User: What is the target, and where does the binder sit on it?

Advisor: It is a radical SAM core domain-containing protein from unclassified Gemmatimonadota, possibly just one domain of it. The site spans a helix near the N-terminus and the exposed edge of a neighboring β-sheet. All structures and outcomes here are computed predictions, not experimental measurements.

User: The target sequence is: MGRHWYTAEAYRARVEWLAARLPVFGLGADVIAGFPGEAAADHQATVALIGALPFTYLHVFPYSARPGTAATRLPDPVPPPVVRERAKEIRILGDLKTNAYRRQRRGQKGDGVVTGHAAGRLEMLTEDYLSVYLPTSAWDGRPRGEVRVD

The starting design, a 94-residue minibinder, is: SDFDFDFDDDDNIRLRLRSDDGDVIEARLADVLDGRLPGFHRHPRIHLSPPNFGSDDDDDDEAIFTFHVELPYVDDNGDPKIYRAVVEETVRVR

Modelled complex:
Amino acid sequence: MGRHWYTAEAYRARVEWLAARLPVFGLGADVIAGFPGEAAADHQATVALIGALPFTYLHVFPYSARPGTAATRLPDPVPPPVVRERAKEIRILGDLKTNAYRRQRRGQKGDGVVTGHAAGRLEMLTEDYLSVYLPTSAWDGRPRGEVRVD
Amino acid sequence: SDFDFDFDDDDNIRLRLRSDDGDVIEARLADVLDGRLPGFHRHPRIHLSPPNFGSDDDDDDEAIFTFHVELPYVDDNGDPKIYRAVVEETVRVR
Repeated sequence: MGRHWYTAEAYRARVEWLAARLPVFGLGADVIAGFPGEAAADHQATVALIGALPFTYLHVFPYSARPGTAATRLPDPVPPPVVRERAKEIRILGDLKTNAYRRQRRGQKGDGVVTGHAAGRLEMLTEDYLSVYLPTSAWDGRPRGEVRVD
Repeated sequence: SDFDFDFDDDDNIRLRLRSDDGDVIEARLADVLDGRLPGFHRHPRIHLSPPNFGSDDDDDDEAIFTFHVELPYVDDNGDPKIYRAVVEETVRVR
């Protein structure tokens, strides 16, 4: 009896194919945390797989049963506090990936667009979705321009 | 690594991207990935659904992957919108 983890290997190959064609910042994963029947080992396997792949952001969806769905037919619902904890762990992973990308960009130039003003501070958003904050007095009032990522 | 997935057809995949207000555009996946569509100012984002582990029957050498394409756009009035597509793809192991 053979067991093929073909799906995980194919998933990895597809992610790597996309990563070769996209700017690194443009690749993410949707992750459902705490689906019915999810064991702790399943959650750890998800964390390991997603952590090993070149995502720079994650969209985390805590599982929530909806009225009128087949949720009552699914075995072993995960308790809501456990769902929230697992979702938090995956969000932390996503933050680590985004922060690692920002760290690589530190000191580099970006094409910023002004997105906000508050309390003497200007927010600029780069083409790769990094926020850069400047004193308003340090900017010449243009809506867009070169900024340095820090 | 000695076993290849066939990705040659991926360069010719065409998408129908739909905005929230129902506008539809068609584009090649390659042009979307490269960020080379006229009038688009930001790069696309792409995110993948998790692998569907329990759905395979007889076709162990095939996998179906779903990924979501988001492409921001600013229209002629300066109003932002996002074109979206979902891509389902069968991938074979050789």

In the first trial, what do the binder mutations Phe65Tyr, Glu89Asp and Val91Tyr do?

Advisor: Together they are predicted to diminish binding. Tyr65 adds a hydrogen bond to the target's Thr7 backbone, Tyr91 reaches target Ala10, and Asp89 keeps the salt bridge to target Arg14. However, binder Asp61 and Glu62 lose backbone hydrogen bonds to target Tyr6, which may outweigh the gains. The starting design remains the reference, the best so far, on which each trial builds.

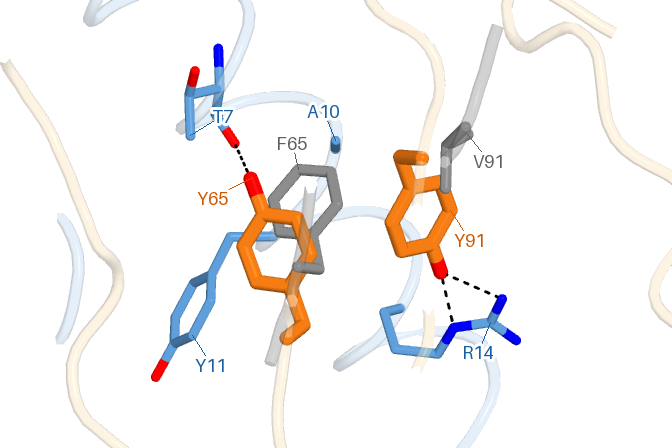
Phe65Tyr and Val91Tyr near target Thr7, Ala10, Tyr11 and Arg14, with old side chains gray, new ones orange and target residues blue. In every panel, a dashed line is a polar contact in that particular model; only those that persist from model to model count as bonds in the text.

User: What about Phe67Tyr?

Advisor: This mutation is predicted to boost binding and enters the reference. On the binder's fourth strand, Phe67 only grazes target Arg14. Tyr67 hydrogen-bonds to that arginine and packs against both it and target Leu18. Tyrosine probably suits this mixed surface because it offers a hydroxyl to the charged group and a ring to the nonpolar atoms.

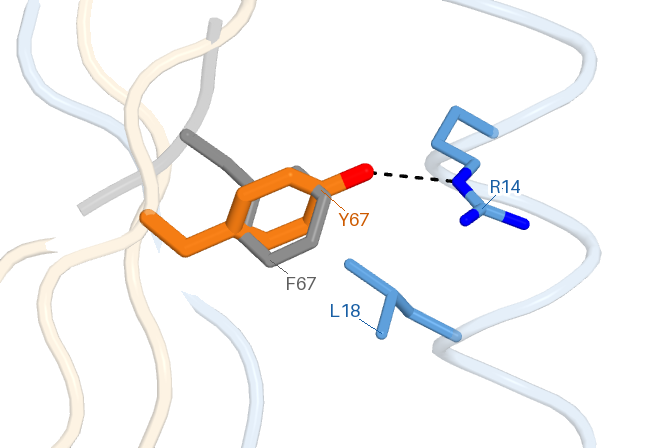
Phe67Tyr beside target Arg14 and Leu18.

User: And His68Thr, next along that strand?

Advisor: The design is predicted to bind more weakly, so the reference stands. His68 brushes target Asp30, while the shorter threonine makes no lasting contact. Some distant binder contacts with target Ala10, Arg14 and Arg21 also vanish, which so small a local change does not readily explain.

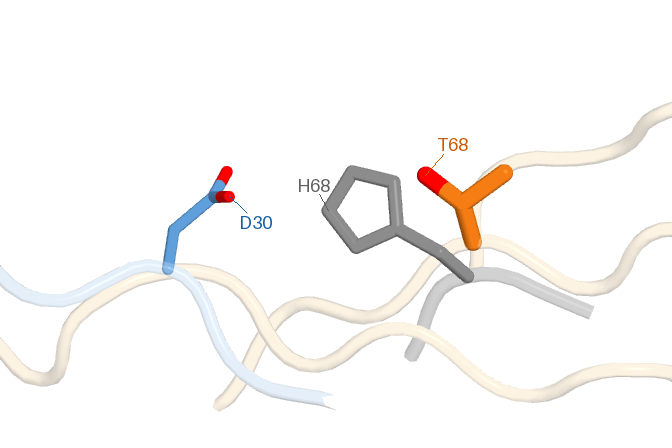
His68Thr near target Asp30.

User: How do Phe7Asp, Pro72Lys and Val74Ala fare?

Advisor: The set is computed to be unfavorable and is dropped. Phe7, in a binder loop, lies across target Ala10, Ala13 and Arg14, and Val74 rests on target Val113 and Arg144. Neither replacement keeps a steady contact. Lys72 trades proline's packing on target Tyr129 for a salt bridge to target Asp111, but nears the like-charged target Arg144. The binder shifts, plausibly because nonpolar packing is lost in separate places.

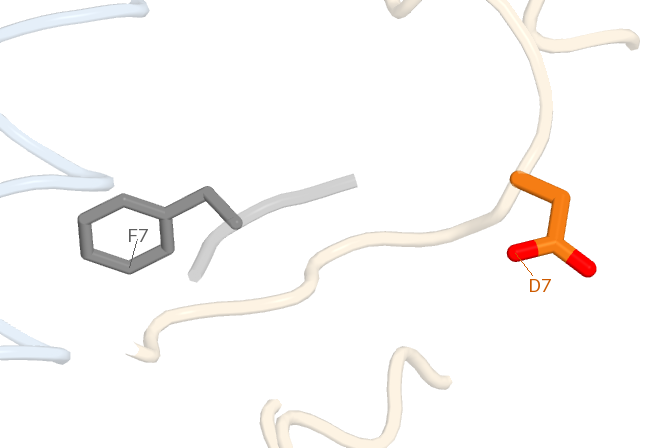
Phe7Asp, with the old binder overlaid on the new pose and no target residue near enough to draw.

User: What happens with Phe53Tyr, Tyr67Glu and Glu70Thr?

Advisor: They are predicted to diminish binding and are not kept. Position 53 moves from skimming target His4 to packing on target Thr7, and position 70 loses a faint contact with target Tyr129. Glu67 forms a salt bridge with target Arg14 but gives up the ring's packing on it and on target Leu18, and the pose changes. Charge pairing may be a poor substitute for that packing, though this trial cannot isolate it.

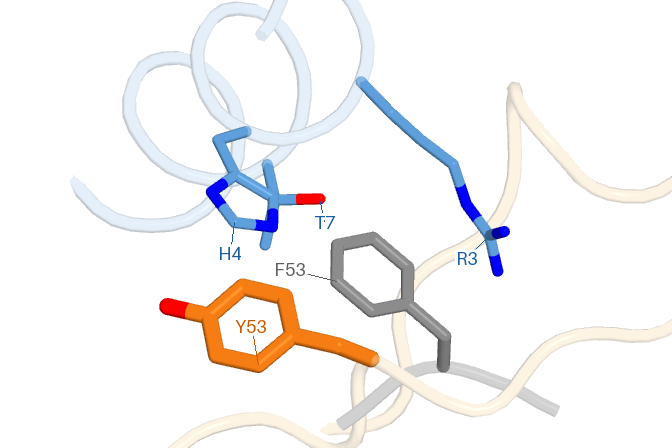
Phe53Tyr with target Arg3, His4 and Thr7.

User: What about Leu33Asp, Phe53Trp and Tyr67Leu?

Advisor: This design is predicted to bind far more weakly and is set aside. Leu33, on the binder's helix, nestles among target Trp17, Leu18, Arg21 and Leu22, whereas aspartate touches only Leu22. A carboxylate probably fits this largely greasy patch badly. Leu67 also cannot hydrogen-bond to target Arg14, Trp53 lands on target Arg3, and the binder moves.

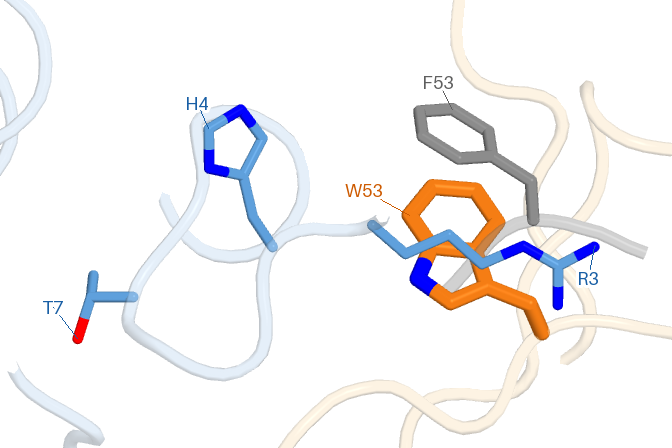
Phe53Trp with target Arg3, His4 and Thr7.

User: What does Glu89Lys do alone?

Advisor: It is computed to be unfavorable, leaving the reference unchanged. Glu89, on the binder's fifth strand, forms a salt bridge with target Arg14, while lysine hardly touches that residue. The likely cost is replacing an attractive charge with a repulsive one.

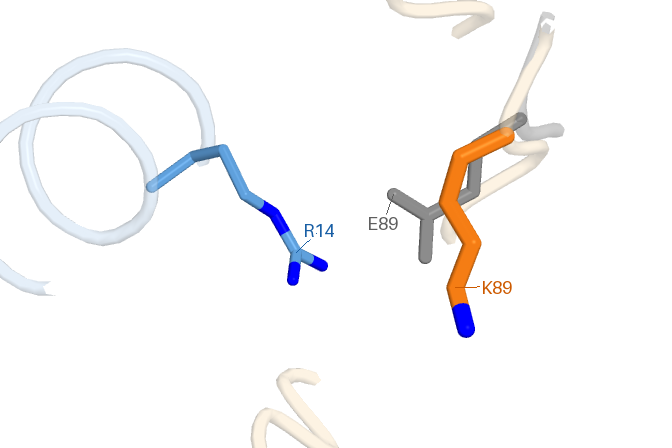
Glu89Lys beside target Arg14.

User: And Asp8Tyr?

Advisor: Predicted binding is essentially unchanged, and the mutation is not adopted. This loop residue hydrogen-bonds to target Arg14 through its own backbone, both before and after, which probably explains why the side chain matters little.

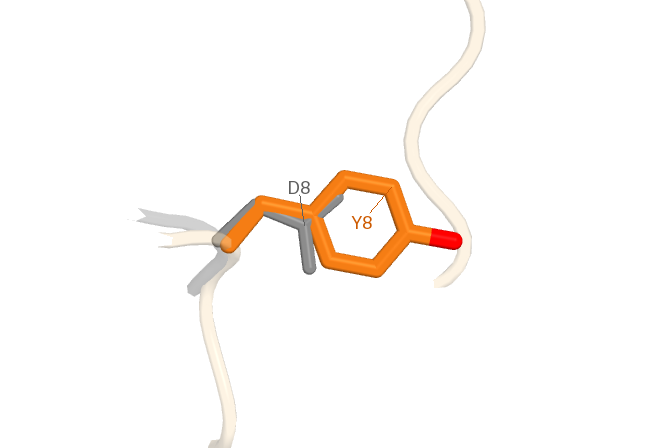
Asp8Tyr, with no target residue close enough to show.

User: How about Gly78Val, Pro80Val and Val93Trp?

Advisor: Their computed effect is about neutral, so the reference stays. Val78 and Val80 turn glancing contacts into packing on target Pro143 and Val113, respectively, and Trp93 rests on target Tyr6 as valine does. Binder Pro51 loses contact with target Tyr11. Extra nonpolar bulk at these edges seems to bring no net benefit.

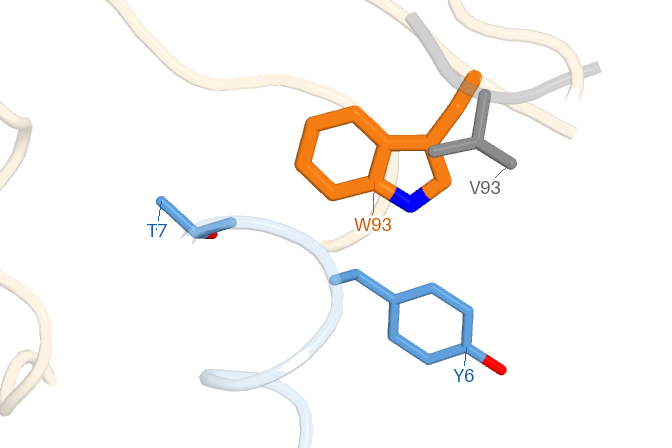
Val93Trp near target Tyr6 and Thr7.

User: What comes of Asp10Ser, Ile46Gln and Glu89Arg?

Advisor: They are predicted to diminish binding sharply and are discarded. The binder cannot be placed reliably, so only the old contacts offer clues. Asp10 and Glu89 pair with target Arg21 and Arg14, respectively. Ile46, on the binder's third strand, packs against target Leu18 while its backbone bonds to target Gly26 and Gly28. Losing the acids, putting a polar amide at that nonpolar spot, or both could be responsible.

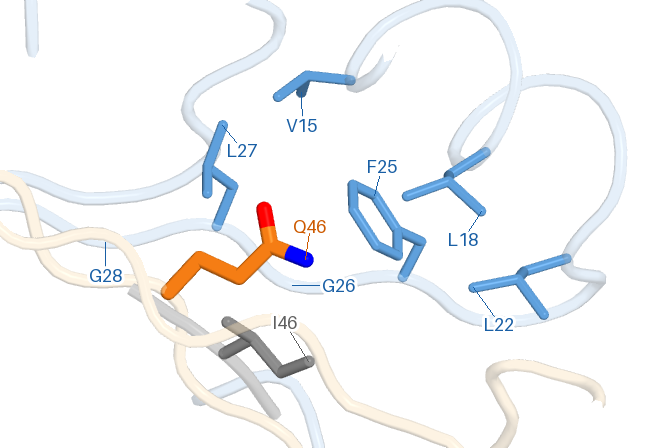
Ile46Gln among target Leu18, Leu22, Gly26 and Gly28.

User: And Leu29Phe, Leu48Asp and Phe53Trp?

Advisor: This combination is computed to be strongly unfavorable and is not retained. Leu48 packs on target Tyr11 and Leu18 and pairs its backbone with target Gly28 and Asp30. Asp48 hydrogen-bonds to Tyr11 but loses Leu18 and the bond to Gly28, suggesting that a charge here disturbs the strand pairing. Phe29 also gives up leucine's contact with target Trp17, and Trp53 only grazes target Thr46, so the cause may be shared.

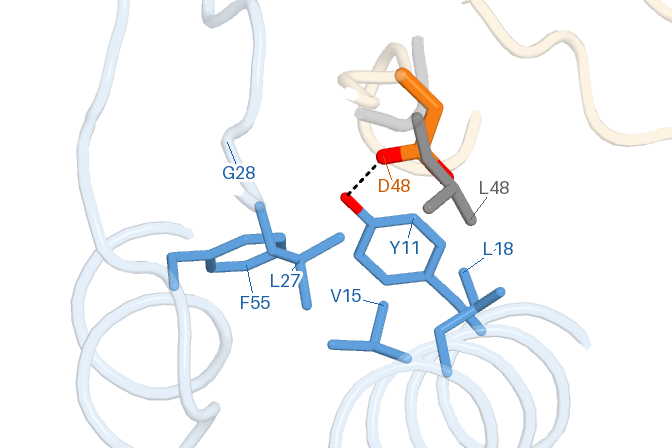
Leu48Asp among target Tyr11, Val15, Leu18 and Gly28.

User: What about Phe7Ser, Arg45Ile and Leu48Ile?

Advisor: Much weaker binding is predicted, and the reference holds. Ser7 loses phenylalanine's contacts with the target helix. Ile45 keeps arginine's packing on target Tyr57 and Tyr129 and adds target Gly26 and Glu127. Ile48 touches target Val15 instead of Leu18 and loses the backbone bond to target Asp30. Shape may therefore matter at position 48 as well as hydrophobicity, although the missing ring could also account for the decline.

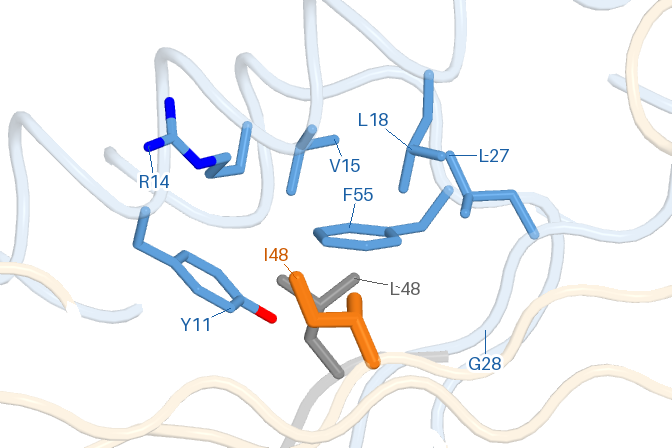
Leu48Ile among target Tyr11, Val15, Leu18 and Gly28.

User: How do His41Arg, Pro50Ala and Asp76Ala fare?

Advisor: The design is predicted to bind more tightly and becomes the reference. Pro50 only brushes target Asp30, while Ala50 forms a backbone hydrogen bond with it and packs on target Val31. Alanine has the backbone NH that proline lacks, so it plausibly extends the strand pairing. Arg41 packs on target Arg144 despite their like charges, where histidine makes no steady contact, and position 76 stays clear of the target. No single mutation can be credited.

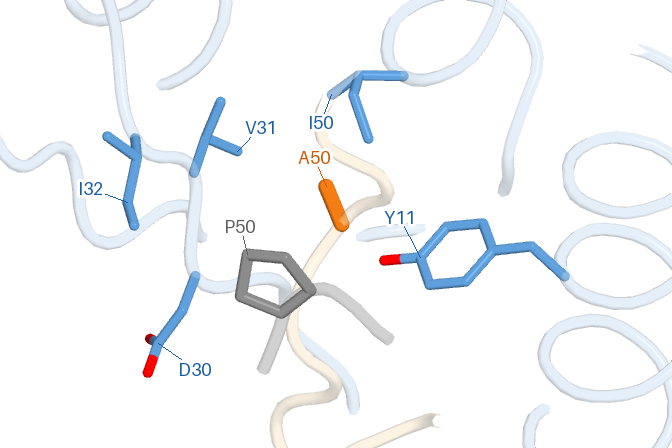
Pro50Ala beside target Asp30, Val31 and Ile32.

User: What do Asp34Glu, Arg45His and Tyr67Phe do?

Advisor: They are computed to be highly unfavorable and are left out. Glu34 still touches target Arg21 but lacks aspartate's salt bridge. Phe67 keeps target Leu18 but loses the hydrogen bond to target Arg14. His45 retains the packing on target Tyr57 and Tyr129 and adds a hydrogen bond to Tyr57, yet the pose shifts. A looser hold on the helix's arginines is one possible explanation.

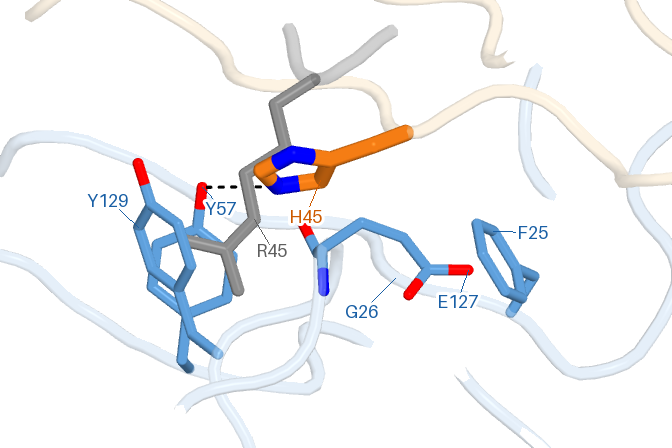
Arg45His near target Gly26, Tyr57, Glu127 and Tyr129.

User: And Phe53Leu?

Advisor: It is predicted to leave binding about the same and is not carried forward. In the current reference, this loop phenylalanine touches target His4, Ala8, Asp42, Ala45, Thr46 and Leu49, while leucine keeps only Ala45. The contacts do not explain why that loss costs so little.

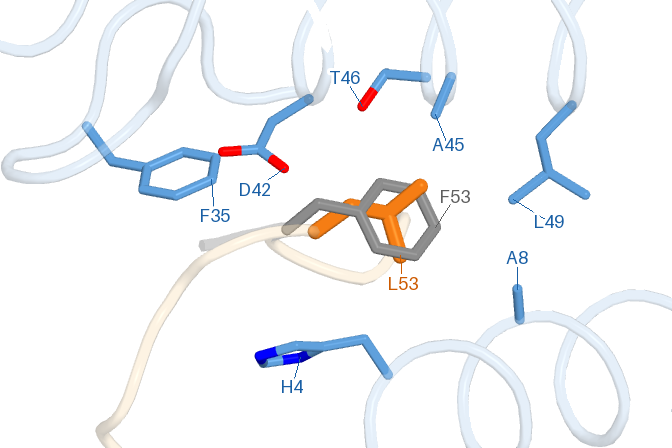
Phe53Leu among target His4, Ala8, Asp42, Ala45, Thr46 and Leu49.

User: Which design is best overall?

Advisor: The one carrying His41Arg, Pro50Ala, Phe67Tyr and Asp76Ala. It is predicted to bind far more tightly than the start, with a confidently modelled interface.

Its sequence is: SDFDFDFDDDDNIRLRLRSDDGDVIEARLADVLDGRLPGFRRHPRIHLSAPNFGSDDDDDDEAIFTYHVELPYVDANGDPKIYRAVVEETVRVR

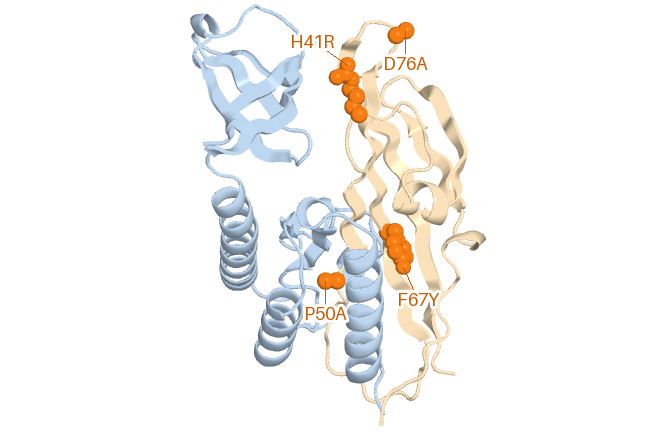
The final complex, with the target pale blue, the binder pale orange and side chains that differ from the start shown as orange spheres.

User: So what does this target want from a binder?

Advisor: The predictions favor a binder strand that pairs with target Gly26, Gly28 and Asp30. Binder Ile46 and Leu48 supply nonpolar side chains along it, and Ala50 offers a free backbone NH. Against the target helix, they favor nonpolar packing from binder Phe7 and Leu33. Much of this evidence comes from combined mutations, so individual roles remain inferred.

The clearest preferences surround target Arg14: tyrosine at binder position 67, providing both ring and hydroxyl, and glutamate rather than lysine at 89. Binder Asp10 and Asp34 complement target Arg21, and histidine is preferred to threonine at binder position 68. Binder positions 8 and 53 tolerate tyrosine and leucine, respectively.

The predictions argue against positive charge facing target Arg14, polar or charged replacements at binder positions 7, 33, 46 and 48, and changes that break the backbone pairing.